Antibody substitutions at the surface of a Hyphomonas excisionase

The target is an excisionase from Hyphomonas sp., possibly a single domain of the protein, and the binder is an antibody Fv with chains VH and VL.

Target sequence: MDDVIERLERIERLLAEQAAQPRYLDTRQASELTGIATVTLERWRVDGEGPPYVKLGRLVKYRTTDLHEFMGARLFGST

Starting design: VH: QVQLVQSGAEVKKPGASVKVSCKASGYTFTKHNIHWVRQAPGQRLEWMGWINPQNGNTRYSQKFQDRVTITRDTSTTTAYMELSSLRSEDTAVYYCALKPFPLPGNVLAIWGQGTMVTVSS VL: DIVMTQSPDSLAVSLGERATINCKSSQSLHDPDLDFDSLAWYQQKPGQPPNLLIYWASTRASGVPDRFSGSGSGTDFTLTISSLQAEDVAVYYCHQGLGGTSTFGGGTKVEIK

Predicted starting complex, target first:
């Protein structure tokens, strides 16, 4: 019983480590994740559209969870 | 419950400035842009600009860019719009409105109650 | 800047009849990246803020009755109220949100005949 539980916990930890995406992505990585061109993501930042982003000085980062939510809204917004 | 609650009515003289507040609640403040729109009596709605609360970036209407400043305070979840060098033509109701980040096209889904600003001699 | 022109300026319609409001933009509102038209419709009753009715030309906002519908594409758009109710007396505005700016139409006042 305890051995089975330990195995499950280890598997869950390994899956979380393999499933772990960088929490923050740069514009190129965001483009690769979403399929949206980098120039489009950049234009949207100027236009106040597209996924939310964090500005760290001159660096721009996207939260992976926000990118997923942005993409998911297209799928669920069509009722 | 998502809400935008604005500061109260103001009476100003020409040449003064006004700063209207917009207190947001019921959502993650930094996730959605806040827009400012005004409406003079009997006139159309007139877009003034927006702020990204995450980073403070703004975009202003060309008409207002020399006189408007939009800011936010993330610790109080409040956006502000300041209009300087007031004229009688600036007499209007000023609205803040929420643009939900997943809906492209500057869709203004939630509106504040409006703030009447009267500019008179 | 994109100019938004509404017609008519005012409209009187009998209860239960169809009301039709037109909006034209000076340039296409189509967003080729996401394949939608950046056109919304707002309803404003006296003393109230605007209320979102339609976005992306034809998508009804949550809680908006089925009698409201939007149609059109590119530069020509229509708001239809299929069976006018007393509570539909308001001013209606079209709105473009393309390119990081916004422009509203001049408004159409809808009254009961």
């Amino acid at each position: 019983m305890d051995d089975v539980i330990e195995r499950l916990e280890r598997i869950e930890r390994l899956l979380a480590e393999q499933a772990a995406q960088p929490r923050y992505l740069d514009t190129r990585q965001a483009s690769e994740l979403t399929g949206i061109a980098t120039v489009t993501l950049e234009r949207w930042r100027v236009d106040g559209e597209g996924p939310p982003y964090v500005k760290l000085g001159r660096l721009v980062k996207y939260r992976t969870t926000d990118l997923h939510e942005f993409m998911g809204a297209r799928l669920f917004g069509s009722t | 419950q998502v809400q935008l609650v604005q500061s109260g009515a103001e009476v100003k003289k020409p040449g003064a400035s006004v700063k209207v507040s917009c207190k947001a609640s019921g959502y993650t403040f930094t996730k959605h842009n806040i827009h400012w729109v005004r409406q003079a009596p009997g006139q159309r709605l007139e877009w003034m600009g927006w702020i990204n609360p995450q980073n403070g970036n703004t975009r202003y209407s060309q008409k207002f860019q020399d006189r408007v400043t939009i800011t936010r305070d993330t610790s109080t979840t409040t956006a502000y719009m300041e209009l300087s060098s007031l004229r009688s033509e600036d007499t209007a109701v000023y609205y803040c409105a929420l643009k939900p980040f997943p809906l492209p096209g500057n869709v203004l889904a939630i509106w504040g109650q409006g703030t009447m600003v009267t500019v008179s001699s | 800047d994109i100019v938004m022109t509404q017609s008519p300026d005012s409209l009187a319609v009998s209860l239960g009849e169809r009301a039709t409001i037109n909006c034209k933009s000076s340039q296409s509102l189509h967003d080729p990246d996401l394949d939608f038209d950046s056109l919304a419709w707002y309803q404003q009753k006296p003393g109230q803020p605007p209320n979102l009715l339609i976005y992306w030309a034809s998508t009804r906002a949550s809680g908006v009755p089925d009698r409201f519908s939007g149609s059109g594409s590119g530069t020509d758009f229509t708001l239809t109220i299929s069976s006018l109710q007393a509570e539909d007396v308001a001013v209606y505005y079209c709105h473009q949100g393309l390119g990081g700016t916004s422009t509203f139409g001049g408004g159409t006042k809808v009254e009961i005949k």

The site runs from a helix carrying target T40 to D47, through a loop from G48 to Y53, into a strand with V54 and K55. It also takes in R63 and a helical face with D66, E69, F70 and A73. Numbering is sequential along each chain and follows no antibody scheme. Every structure and every effect on binding described here is computed, and none is measured. The starting design, which the prediction cannot place reliably on the target, serves as the current lead.

Once VH N106G is introduced in CDR-H3, the antibody becomes a tighter binder in the prediction. There is no dependable earlier pose to show what the asparagine does, but the glycine makes a backbone hydrogen bond to target E49. Glycine has no side chain and can adopt unusual backbone angles, which may let the loop approach this acid. This candidate becomes the current lead.

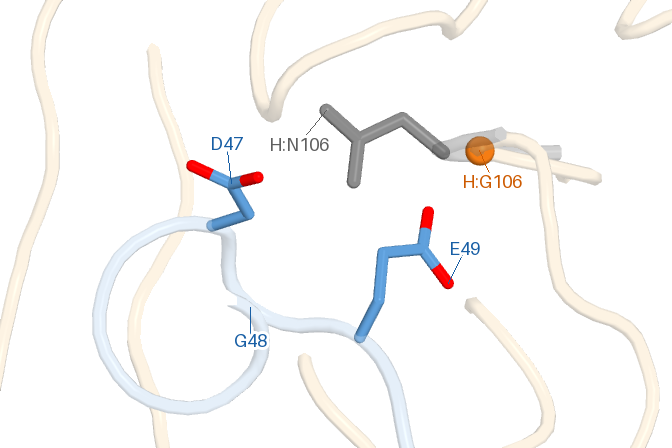
VH N106G near target D47, G48 and E49, with the old side chain gray, the new one orange and target residues blue. The close-ups each come from a single predicted structure, whose polar contacts are dashed; the discussion ignores those that don't recur across predictions.

For VH Q54S in CDR-H2, predicted binding is essentially unchanged. The glutamine rests against target V54, whereas the shorter serine only grazes target Y53. The contact with the valine therefore seems dispensable, and the current lead stays.

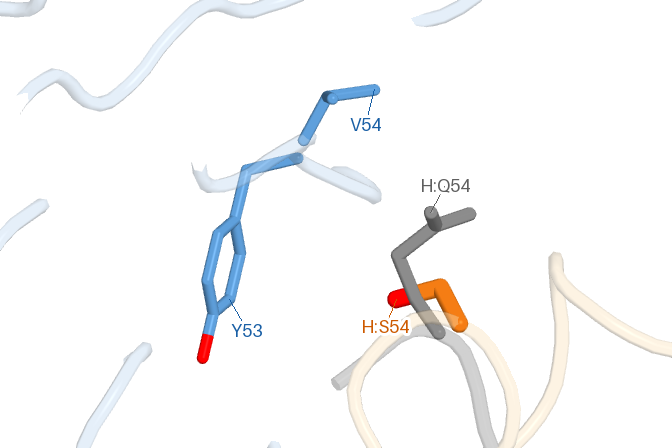
VH Q54S beside target Y53 and V54.

Where VL G99K is made in CDR-L3, modelled affinity is preserved. Lysine could in principle pair with target D47, but it only brushes that residue, as the glycine does. Elsewhere, VL W56 loses contact with target G77. An opposite charge nearby does not guarantee a salt bridge, and the substitution is not kept.

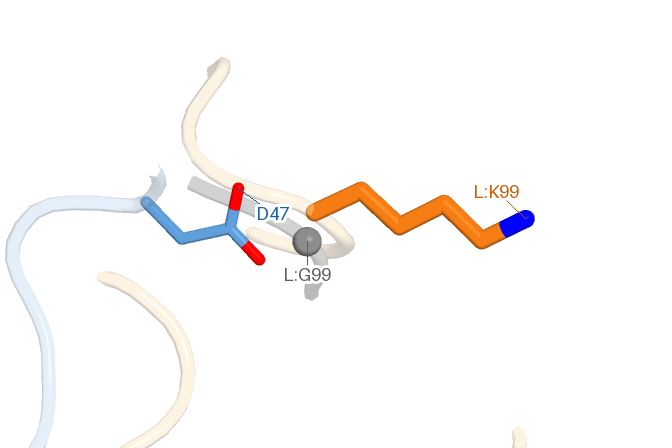
VL G99K beside target D47.

The candidate with VL G100D, one position along, has far lower predicted affinity than the current lead. The glycine lightly touches target D47, and with aspartate the antibody no longer has a reliable pose. Repulsion between the acids is a plausible cause, though crowding or lost backbone freedom could also contribute. Glycine is retained.

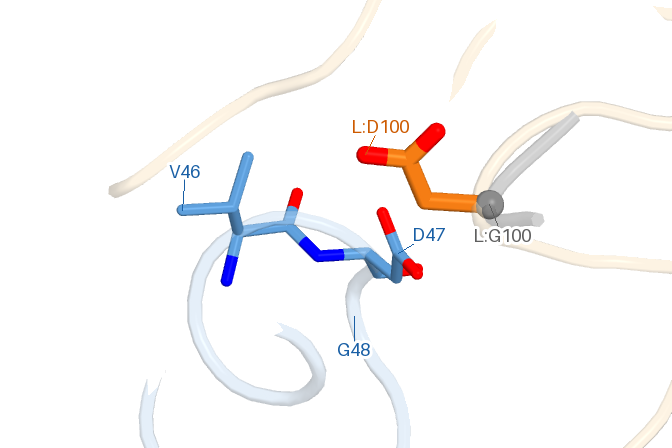
VL G100D, laid onto the earlier design's pose, with target V46, D47 and G48.

The VL T59S substitution in CDR-L2 is predicted to be neutral for binding. Threonine makes only a glancing contact with target G77, and serine, a methyl group smaller, makes no consistent contact. This position appears peripheral, and the current lead is unchanged.

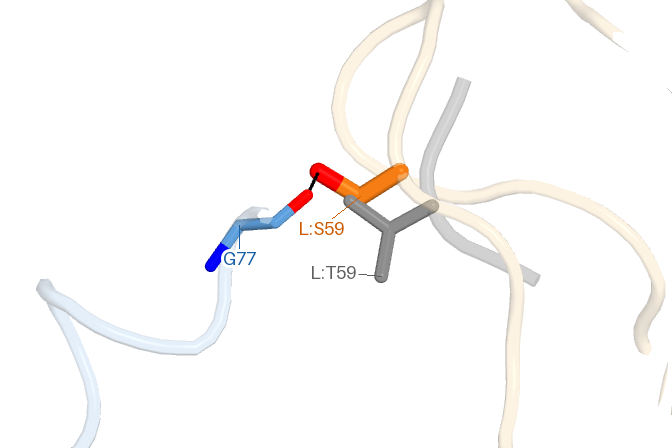
VL T59S with target G77.

With VH P102L in CDR-H3, the antibody is expected to bind more tightly. Proline only skims target E69, F70 and A73, while leucine settles against E69 and A73. VH K31 also gains contact with target P52, and VL W56 leaves target G77. Leucine may suit the alanine's methyl group and the glutamate's nonpolar stem, and removing proline's ring may also free the loop. This candidate is the new current lead.

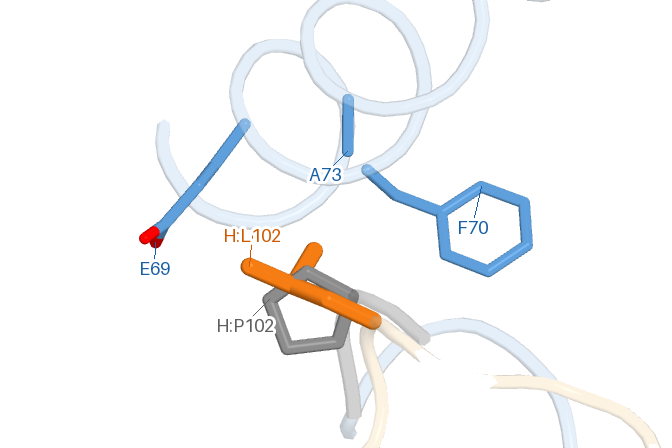
VH P102L facing target E69, F70 and A73.

The computed effect of VH N55G in CDR-H2 is a decrease in binding. Asparagine hydrogen-bonds to target Y53 and lies against target K55, but glycine keeps only a faint contact with K55. VH N57 gains a hydrogen bond to Y53, apparently without making up the loss. A side chain seems useful here, and the substitution is dropped.

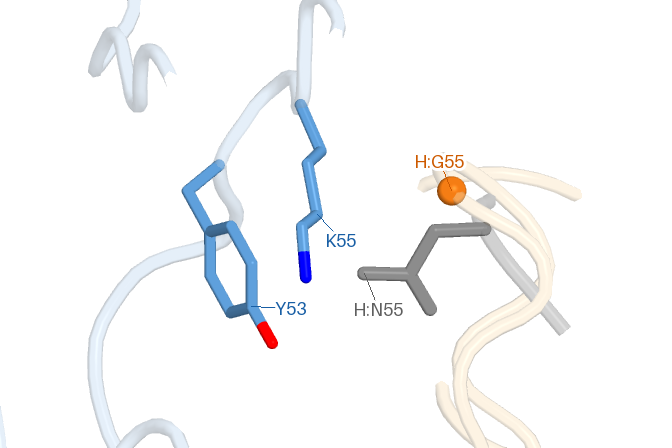
VH N55G beside target Y53 and K55.

Where VH N55V is made instead, predicted affinity climbs. Valine gives up the asparagine's hydrogen bond and nestles against both target Y53 and K55. The tyrosine ring and the lysine's hydrocarbon stem offer nonpolar surface, so a snug fit probably matters more than a polar bond from this position. The current lead now carries valine.

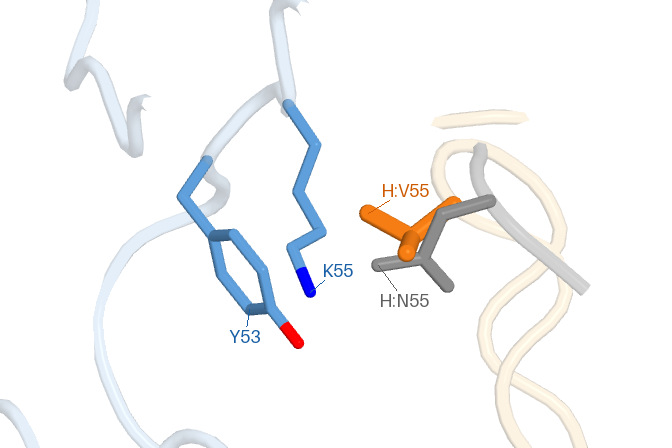
VH N55V beside target Y53 and K55.

VH Q54S, tried on this newer background, matches the current lead in predicted affinity. Serine trades the glutamine's contact with target V54 for a hydrogen bond to the backbone of target Y53, while VL D33 loses its hydrogen bond to target T40. The exchanges bring no net benefit, and glutamine stays.

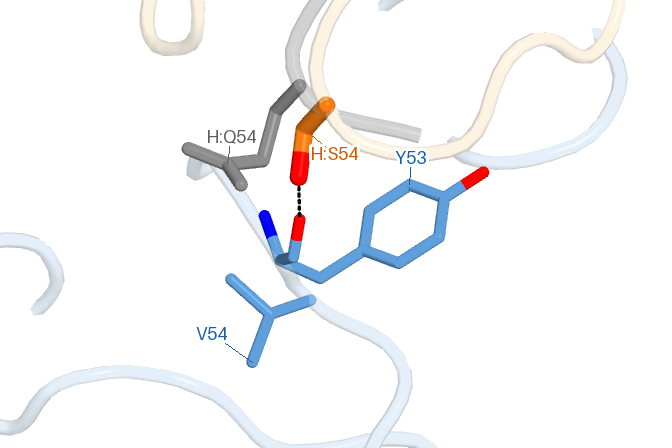
VH Q54S with target Y53 and V54.

The VH L102T substitution is neutral for modelled binding. Threonine sits against target E69 and A73 just as leucine does. A smaller, partly polar residue thus serves equally well, suggesting that the earlier gain comes from closer contact or from removing proline, without needing leucine's full bulk. The current lead keeps leucine.

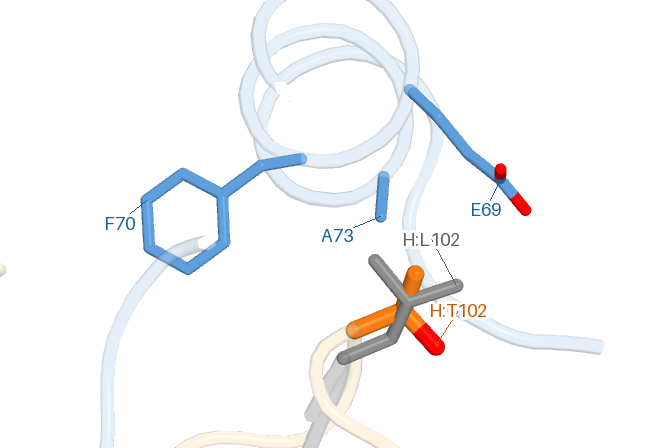
VH L102T facing target E69, F70 and A73.

Once VH P104G is introduced in CDR-H3, the antibody is predicted to bind neither more nor less tightly. Both residues make only slight contact with target E49. Swapping the most constrained amino acid for the most flexible has little effect, so rigidity here seems unimportant. The substitution is not carried forward.

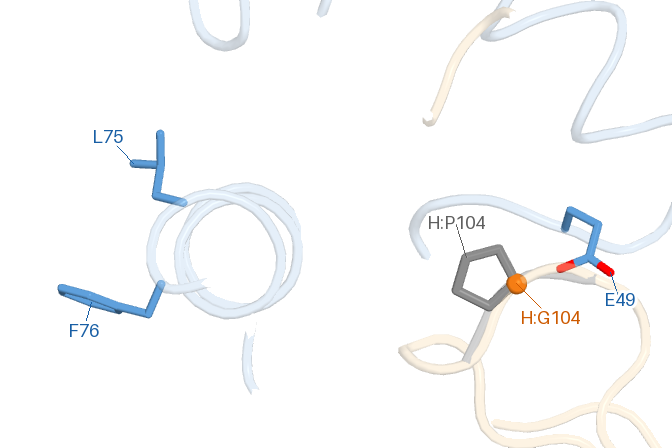
VH P104G with target E49, L75 and F76.

For VH V55F, the predicted change in binding is a large decrease. Phenylalanine still lies against target Y53 and K55, as valine does. VH N52 gains a hydrogen bond to Y53, and VL D33 loses its bond to target T40. These contacts do not explain so large a drop, although the ring may be too bulky and shift the antibody's seating. Valine stays.

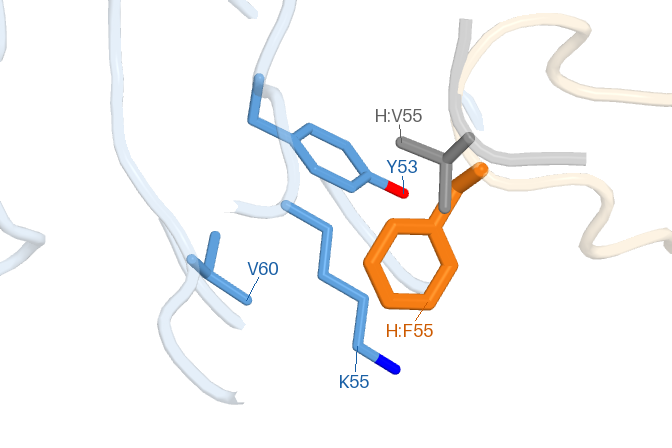
VH V55F with target Y53, K55 and V60.

Where VL F36L is made in CDR-L1, expected affinity holds level. Neither phenylalanine nor leucine touches the target consistently, so exchanging these hydrophobic residues probably leaves the interface undisturbed. The current lead stands.

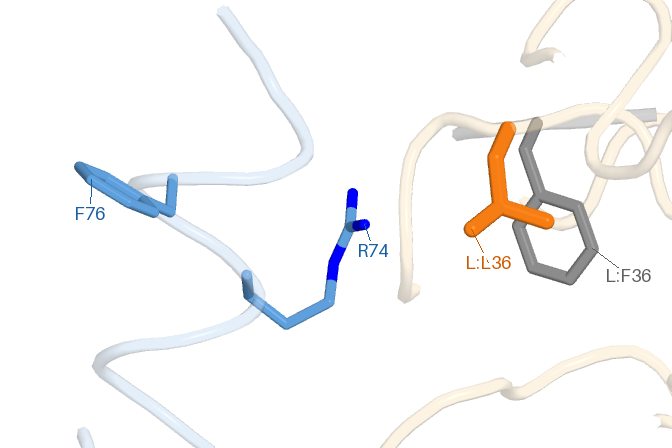
VL F36L with target R74 and F76.

The candidate carrying VL F36K is on a par with the current lead in predicted affinity. Unlike phenylalanine, lysine just reaches target G77, and VL D31 gains a salt bridge with target R43. Exposed salt bridges often add little, because water already solvates both charges well, which may be the case here. The substitution is not kept.

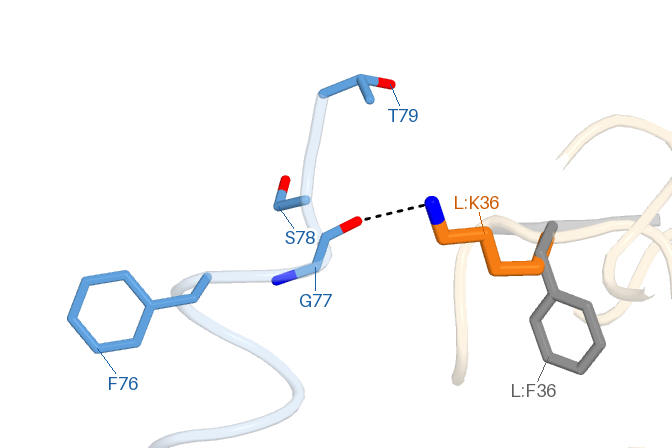
VL F36K with target F76, G77, S78 and T79.

The VH P104K substitution makes no appreciable difference to predicted binding. Where proline grazes target E49, lysine lies along both E49 and W44. VL D33 loses its hydrogen bond to target T40 and instead contacts and hydrogen-bonds to W44, while VL L34 loses contact with that tryptophan. Gains and losses may cancel, and the current lead keeps proline.

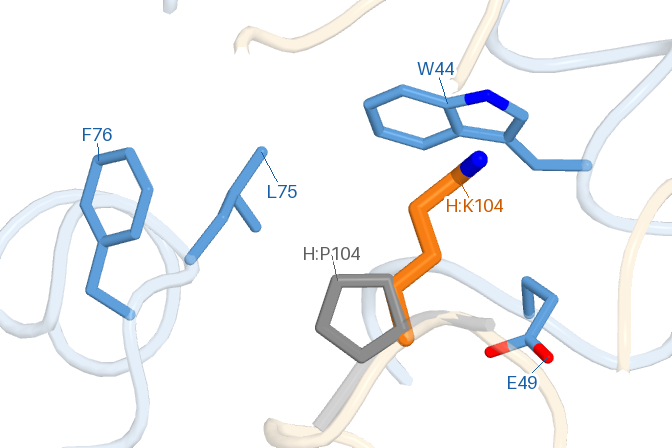
VH P104K with target W44, E49, L75 and F76.

Once VH Q54I is introduced, the antibody becomes a weaker binder in the model. Isoleucine rests against target V54, as glutamine does, and VL D33 loses its hydrogen bond to target T40. That bond also disappears in neutral candidates, so its loss is an insufficient explanation. Since both glutamine and serine are tolerated, the position may prefer a polar or unbranched side chain. The substitution is dropped.

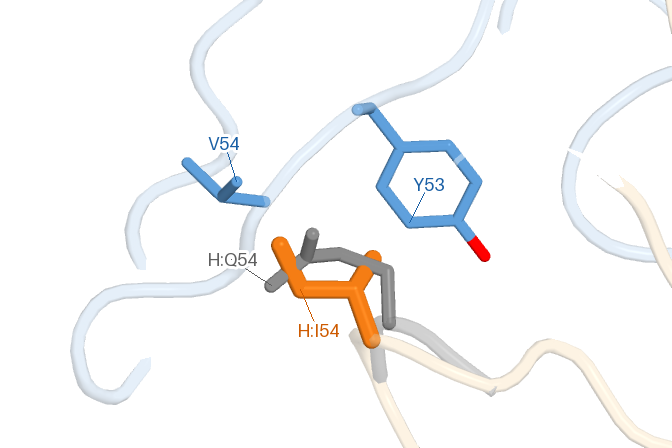
VH Q54I beside target Y53 and V54.

The best design overall combines VH N106G, P102L and N55V, with VL unchanged. Its predicted binding is far better than that of the starting design, and its interface is modelled with confidence.

Final design: VH: QVQLVQSGAEVKKPGASVKVSCKASGYTFTKHNIHWVRQAPGQRLEWMGWINPQVGNTRYSQKFQDRVTITRDTSTTTAYMELSSLRSEDTAVYYCALKPFLLPGGVLAIWGQGTMVTVSS VL: DIVMTQSPDSLAVSLGERATINCKSSQSLHDPDLDFDSLAWYQQKPGQPPNLLIYWASTRASGVPDRFSGSGSGTDFTLTISSLQAEDVAVYYCHQGLGGTSTFGGGTKVEIK

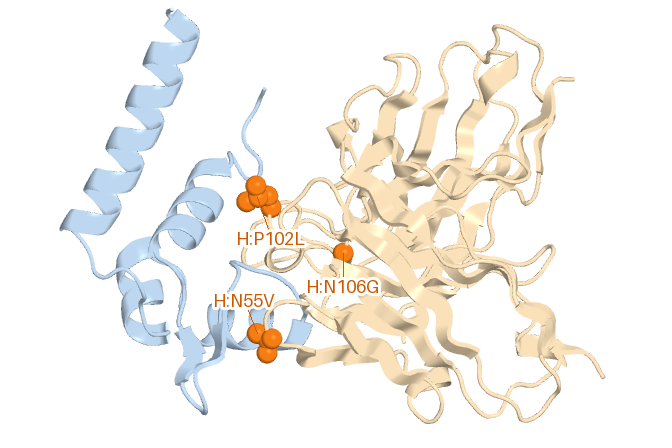
The whole final complex, with the target pale blue, the binder pale orange and side chains that differ from the start as orange spheres.

The predictions favor a binder that engages target E49 closely, through backbone hydrogen bonds from VH G105 and G106 and a salt bridge from VH K99. They favor a compact nonpolar residue at VH 55 against target Y53 and K55, with valine the best of those tried, and leucine or threonine at VH 102 against target E69 and A73.

Other contacts support the modelled interface, although no substitution tests them. VH F101 covers target P52, E69 and F70, and VH W50 covers target V46 to G48. VH N33 hydrogen-bonds to the backbone of target G48, and VH N57 to target Y53. VH R59 pairs with target D47, and VH K31 with target D66, despite the like charge of target R63 nearby. VL D33 engages target T40 and R43, while VL L34 rests against target W44.

The predictions argue against aspartate at VL 100 near target D47, glycine or phenylalanine at VH 55, isoleucine at VH 54, and a return to proline at VH 102 or asparagine at VH 106. The substitutions tried at VH 104 and at VL 36, 59 and 99 are tolerated but bring no predicted gain. Overall, the predictions favor close backbone contact at the target's acidic loop, flanked by side chains of moderate size against its strand and helix.